The target is the epsilon chain of ATP synthase from a Candidatus Aminicenantes bacterium, or possibly one domain of it.

Target sequence: MRRTDRIHLRVIAPGRFVLDEEVDEVLLPGLDGQIGILPGHRPLILGLGRGELFYRRGEKQNHLSLAGGYATISPREVIVFTDGTEEKKPAAAGD

The starting design is an 87-residue minibinder: DRLERIREIIERLEELVERFEEIVERAEEEDLKTIERILRDFGFGGYWIASGRESKEEIIEFFKSIIEFNEVFLADFKERLEEEEEQ

Predicted complex (target, then binder):
């Protein structure tokens, strides 16, 4: 398994890095459905719905709930900008 | 290390805002086909926009909303950068 064939995945909420990892694959909750991103994906801006982000490193699969937002995608990078995640903040500011 | 990560994301957000503002400015003067070509040339012409039956106004509104979204991120990360530099 080649280390140079990974995606730098960052999930960012205002003022904080929620996730910052090197991963093999990312599945994003696009507005029209799930979109899979592998290393080398062409540049893309993607609107995100409320849903699950999945990411995999080796045989370990993980997931994270997103409250929407958008993502920028490039051959070695995915950055997700979101209002919130599955943690204890999903509606705290709004409630 | 941490300062570098913060600086990098600030630079990326500033570049995105500049590009998004350029898109909005041009979109107010151009037809939809021209806007789609501009987005493709910037590498933003993905599934989201290319599938669009969206009106020009909806595209402008989306980019304006993510500009505002990015400004919140910029303000927060710039504040964090100054705090980290002051130790």

The site spans the target's strands, including Ile12, Phe17, Ile45, Tyr70 and Phe81, and nearby loops bearing Pro14, Gly15 and Asp83. All structures and binding changes here come from computation, not measurement. Each variant makes substitutions in the parent, meaning the best binder so far.

What happens to binding with Tyr47 to Ala and Phe73 to Tyr? Binder Tyr47 rests on target Leu44, while Phe73, in helix 3, covers target Ile12, Ala13, Pro14, Phe81 and Thr82.

Result: It likely goes down. Ala47 hardly reaches target Leu44. Tyr73 hydrogen-bonds to the target's Thr82 backbone but leaves Ile12 and Ala13, so lost packing may outweigh the new bond.

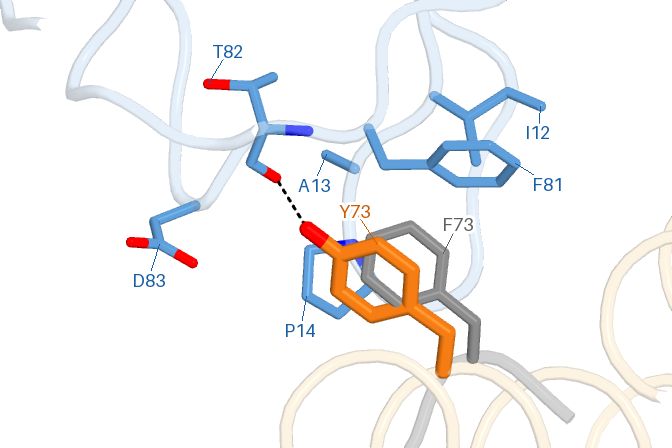
Phe73 to Tyr, old side chain gray and new orange, with target Ile12, Pro14, Phe81 and Thr82 in blue. The close-ups each come from a single predicted structure, whose polar contacts are dashed; the text counts only contacts that most of the models share.

Do Ile9 to Pro and Val72 to Ile improve complementarity with the target? Ile9, in helix 1, lies against target Ile12, Phe17 and Phe81; Val72 makes no lasting contact.

Result: No, predicted binding worsens greatly, and the binder cannot be placed reliably. Proline lacks a backbone amide hydrogen and may disrupt the helix.

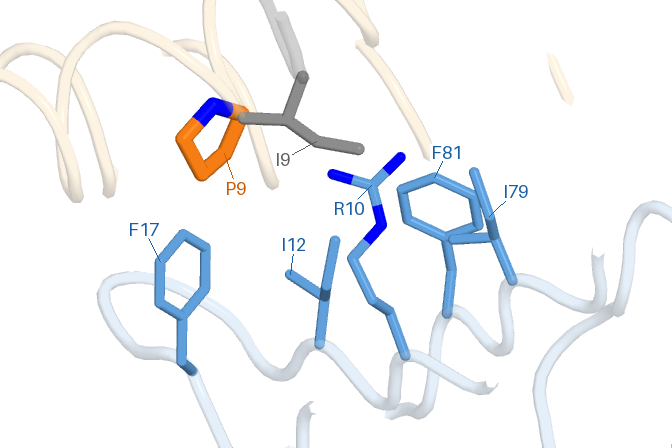
Ile9 to Pro, with target Ile12, Phe17 and Phe81.

Would Phe44 to Leu and Phe77 to Leu strengthen the binder's grip? Loop residue Phe44 meets target Ile45, and Phe77, in helix 3, meets target Ile12, Gly15, Arg16 and Phe17.

Result: No, the modelled grip is far weaker, with no dependable arrangement. Leucine may lack the breadth needed at one or both positions.

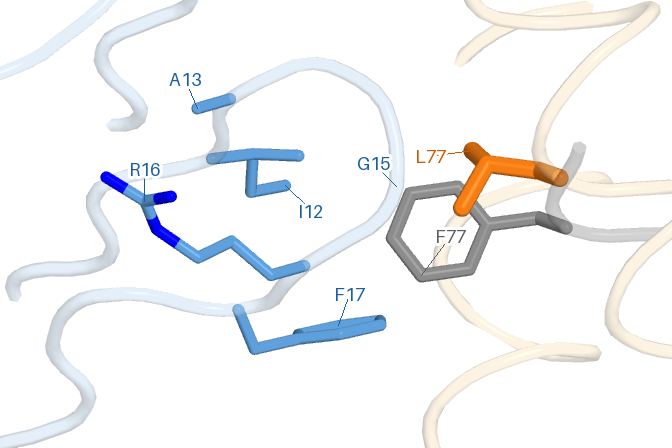
Phe77 to Leu, with target Ile12, Gly15, Arg16 and Phe17.

What happens to binding with Arg5 to Val, Ile6 to Asn, Leu13 to Ala and Phe73 to Leu? Arg5 forms a salt bridge with target Asp20 and, like Ile6, touches target Phe17. Leu13 and Phe73 both contact target Phe81.

Result: It likely falls sharply, and the new contacts are uncertain. Losing a charge pair and nonpolar surface together is a plausible cause.

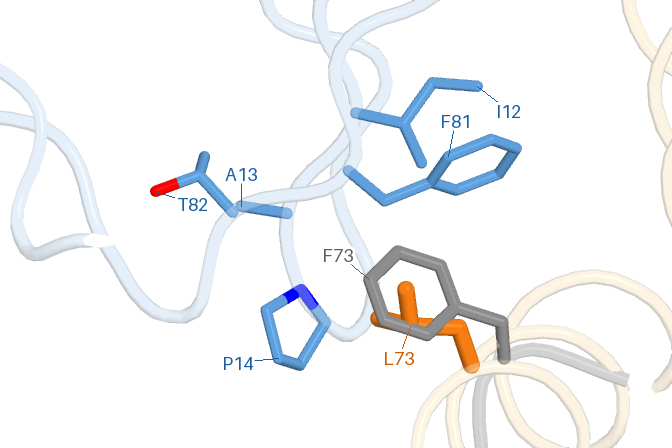
Phe73 to Leu, with target Ile12, Pro14 and Phe81.

Do Phe44 to Val and Phe73 to Tyr improve the fit? The first ring sits on target Ile45, the second among target Ile12, Pro14 and Phe81.

Result: No, computed binding worsens. Val44 keeps its partner, while Tyr73 again trades target Ile12 and Ala13 for a bond to Thr82. Both Tyr73 variants suffer, suggesting the hydroxyl fits poorly, though neither isolates it.

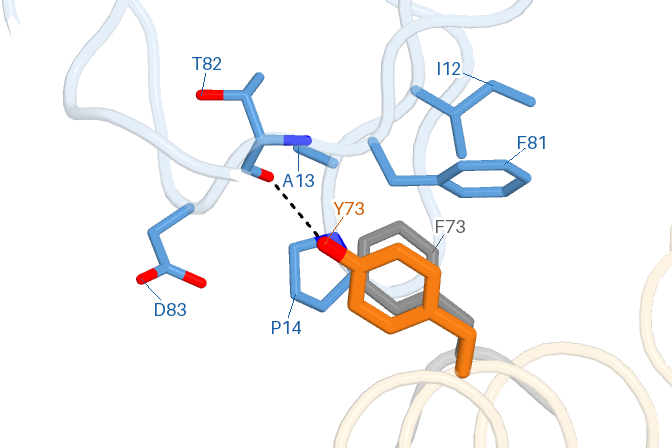
Phe73 to Tyr, with target Ile12, Ala13, Pro14 and Thr82.

Would Phe69 to Leu and Phe77 to Ala tighten the grip? Binder Phe69, in helix 3, contacts target Gly69, Tyr70, Phe81, Thr82 and Asp83; Phe77 spans target Ile12 and Phe17.

Result: No, the predicted grip weakens drastically, leaving no trustworthy placement. Removing the ring at position 77 may again be costly.

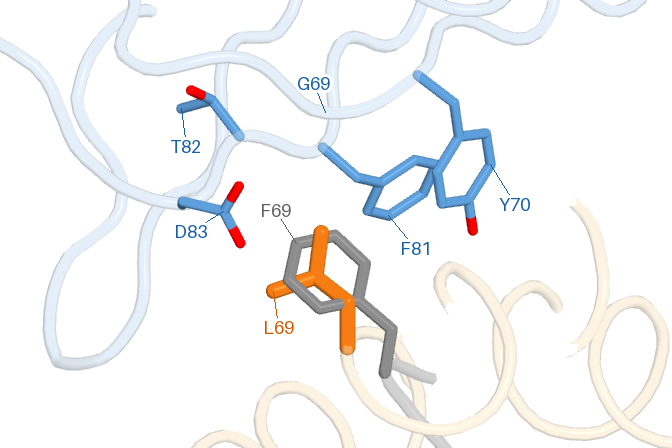
Phe69 to Leu, with target Tyr70, Phe81 and Asp83.

What happens to binding with Glu15 to Ser and Arg80 to Glu? Glu15, in helix 1, has no regular partner, and Arg80, in helix 3, hydrogen-bonds to the target's Gly15 backbone.

Result: It likely goes up, and this variant becomes the parent. Ser15 stays off the interface and Glu80 only grazes target Gly15, so the contacts do not explain the gain.

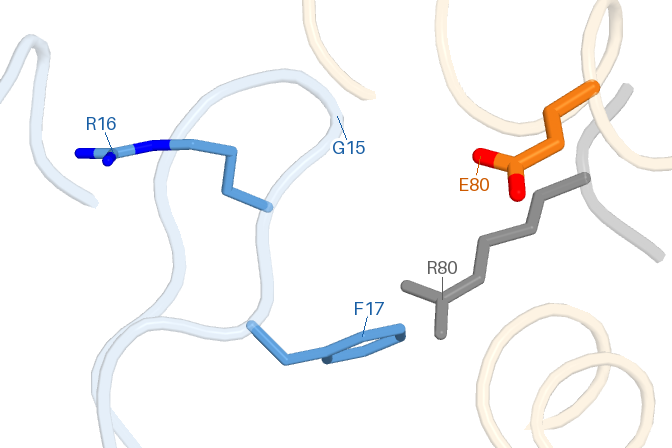
Arg80 to Glu, with target Gly15, Arg16 and Phe17.

Do Leu16 to Ile and Ile66 to Lys improve complementarity? Leu16, in helix 1, touches target Thr72 and Phe81; Ile66, in helix 3, leans on target Tyr70.

Result: No, predicted binding is about unchanged, and the parent stays. Ile16 keeps only target Phe81, and Lys66 still meets target Tyr70, probably through its hydrocarbon stem. New backbone hydrogen bonds to target Leu44 and Ile45 bring no net benefit.

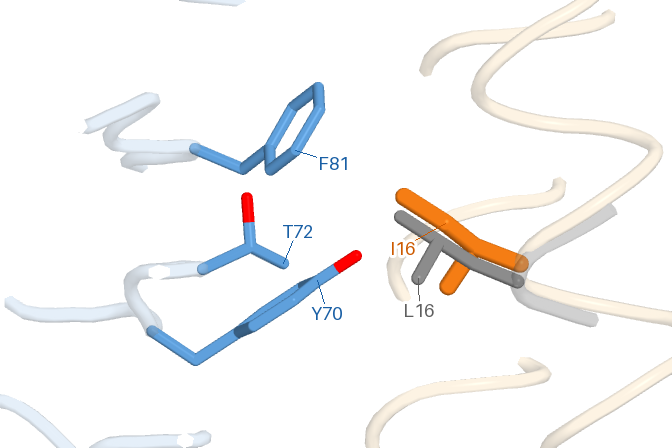
Leu16 to Ile, with target Tyr70, Thr72 and Phe81.

Would Gly45 to Gln, Ser51 to Ile, Arg53 to Phe and Phe69 to His strengthen the grip? In the binder's loop, Gly45 makes a backbone hydrogen bond with target Pro43, while Ser51 and Arg53 skim target Leu31. Phe69 reaches target Tyr70, Phe81 and Asp83.

Result: No, the modelled grip weakens. His69 hydrogen-bonds to target Asp83 but leaves the aromatic residues, Gln45 loses the backbone bond, and Ile51 and Phe53 find little to touch. The loop may need glycine's flexibility, but the effects cannot be separated.

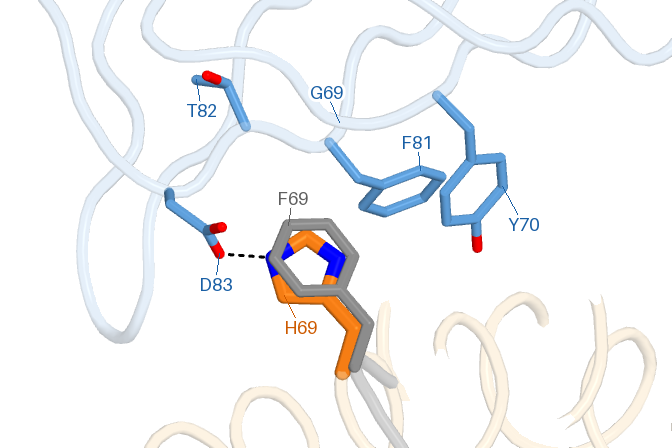
Phe69 to His, with target Tyr70, Phe81 and Asp83.

What happens to binding with Arg5 to Ser and Phe73 to Glu? Arg5 engages target Phe17 and Asp20, and Phe73 occupies the patch around target Ile12 and Phe81.

Result: It likely drops steeply, and no convincing complex emerges. Burying a carboxylate in that oily patch is probably costly, as may be losing the salt bridge.

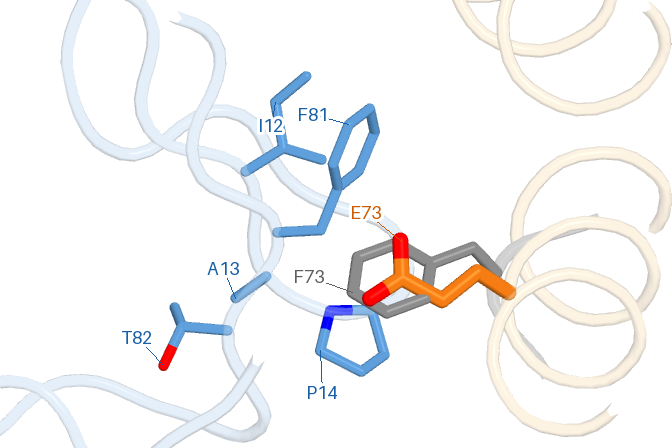
Phe73 to Glu, with target Ile12, Pro14 and Phe81.

Do Trp48 to Met and Phe69 to Lys improve the fit? Loop residue Trp48 just brushes target Leu44 and Ile45, while Phe69 lies across target Tyr70, Phe81 and Asp83.

Result: Yes, predicted binding improves, and both substitutions carry forward. Lys69 forms a salt bridge with target Asp83. Met48 nestles against target Ile35 and Leu46 and makes backbone hydrogen bonds with target Ile45 and Gly47. Its flexible side chain may let the loop align with that strand, and the charge pair may offset the lost ring.

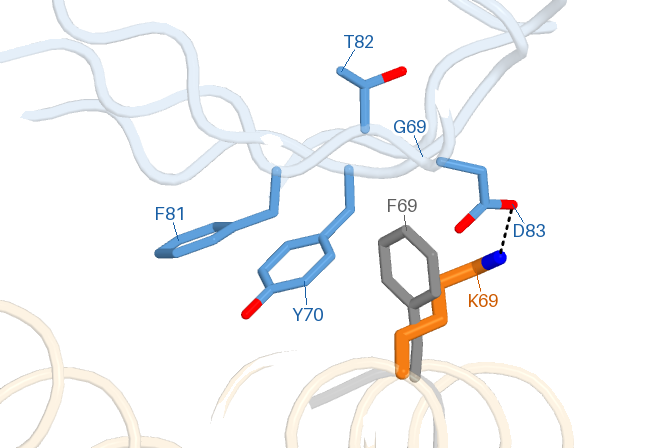
Phe69 to Lys, with target Tyr70, Phe81 and Asp83.

Would Glu8 to Leu, Ile9 to Asp, Phe20 to Trp and Glu80 to Ala tighten the grip? Glu8 pairs with target Arg10, Ile9 meets target Ile12 and Phe17, Phe20 meets target Ile45 and Tyr70, and Glu80 grazes target Gly15.

Result: No, the computed grip is much weaker, with no reliable geometry. A charge at nonpolar position 9 is one suspect, and the removed salt bridge another.

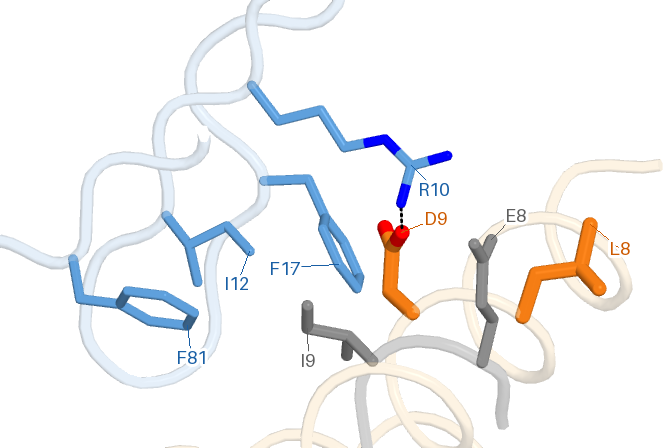
Ile9 to Asp and Glu8 to Leu, with target Arg10, Ile12 and Phe17.

What happens to binding with Ile66 to Val, Phe73 to His, Asp76 to Ala and Phe77 to Trp? Along helix 3, Ile66 touches target Tyr70, Phe73 and Asp76 share target Pro14, and Phe77 covers target Ile12 and Phe17.

Result: It likely goes up, and all four join the parent. Val66, Ala76 and Trp77 keep their predecessors' partners. His73 bonds to the target's Thr82 backbone while, unlike tyrosine, also contacting Ile12 and Ala13. Its compact ring may permit both, and Trp77 may bury more surface, but neither is tested alone.

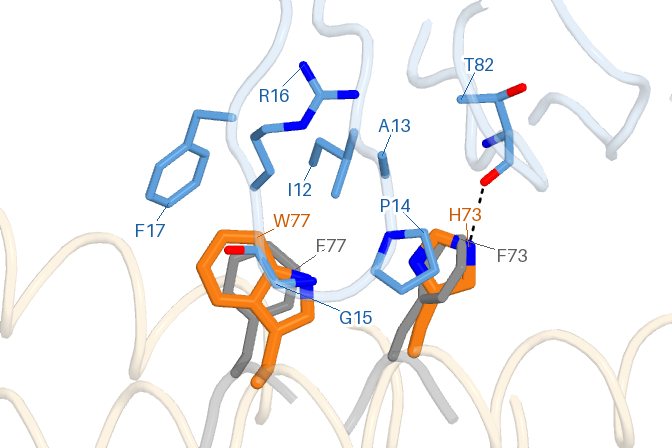
Phe73 to His and Phe77 to Trp, with target Ile12, Pro14, Phe17 and Thr82.

Do Asn70 to Ala and Trp77 to Phe improve complementarity? Binder Asn70 rests against and hydrogen-bonds to target Tyr70; Trp77 covers target Ile12, Gly15, Arg16 and Phe17.

Result: No, expected binding worsens. Ala70 scarcely reaches target Tyr70, while Phe77 keeps the same partners. The lost hydrogen bond, the smaller ring or both may be responsible.

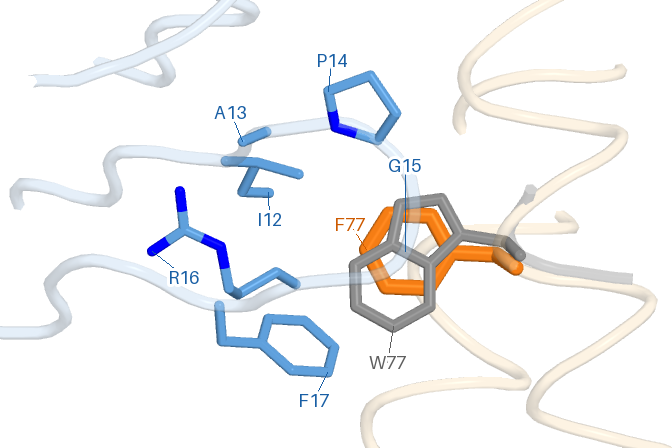
Trp77 to Phe, with target Ile12, Gly15, Arg16 and Phe17.

Would Arg2 to Ile and Ala50 to Asp strengthen the grip? Arg2, early in helix 1, lightly touches target Phe17, and loop residue Ala50 skims target Asp32.

Result: No, predicted binding stays roughly where it was, so the parent is kept. Ile2 settles against target Phe17 and Asp50 has no stable partner, suggesting that these positions are peripheral.

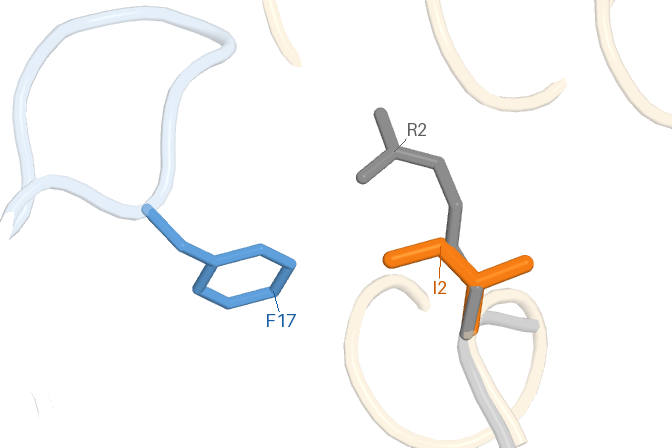
Arg2 to Ile, with target Phe17.

What happens to binding with Gly43 to Glu and Tyr47 to Ser? In this parent's loop, Gly43 brushes target Pro43, and Tyr47 brushes target Leu44 and Ile45.

Result: It likely stays put, and neither is kept. Both new residues make only glancing contact, which may explain the tolerance.

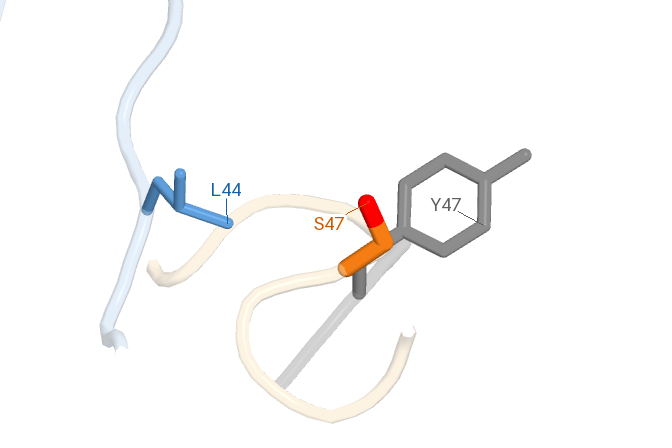
Tyr47 to Ser, with target Leu44.

Do Leu13 to Ala, Phe44 to Glu, Tyr47 to Asn and Val66 to Ala improve the fit? Leu13, Phe44 and Val66 rest on target Phe81, Ile45 and Tyr70 respectively, and Tyr47 skims target Leu44.

Result: No, modelled binding worsens. Glu44 and Ala66 keep their partners, but Ala13 hardly reaches target Phe81 and Asn47 loses contact. Binder Ile6 and Phe63 also lose packing, so a thinner hydrophobic interface may be the cause.

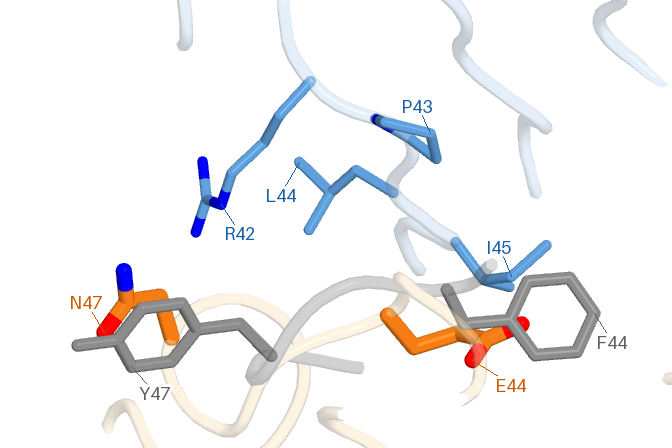
Phe44 to Glu and Tyr47 to Asn, with target Pro43, Leu44 and Ile45.

The best design overall carries Glu15 to Ser, Trp48 to Met, Ile66 to Val, Phe69 to Lys, Phe73 to His, Asp76 to Ala, Phe77 to Trp and Arg80 to Glu. It is predicted to bind far better than the start, with a confidently modelled interface.

Final sequence: DRLERIREIIERLESLVERFEEIVERAEEEDLKTIERILRDFGFGGYMIASGRESKEEIIEFFKSVIEKNEVHLAAWKEELEEEEEQ

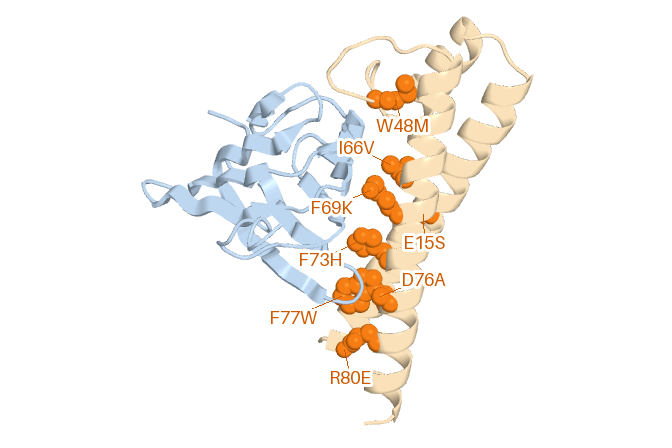
The final complex, with the target pale blue, the binder pale orange and side chains that differ from the start as orange spheres.

The predictions favor a binder that covers the target's hydrophobic strands with helices 1 and 3, although every lesson rests on grouped substitutions. On helix 1, they favor nonpolar side chains at 6, 9, 13, 16 and 20, with Arg5, Glu8 and Arg12 pairing with target Asp20, Arg10 and Glu77. On helix 3, they favor lysine at 69 facing target Asp83, asparagine at 70 bonding to target Tyr70, a compact hydrogen-bonding ring at 73 and a large aromatic at 77. In the loop, they favor phenylalanine at 44, glycine at 45 and methionine at 48. They argue against proline or aspartate at 9, tyrosine, leucine or glutamate at 73, and smaller side chains at 13, 44 or 77.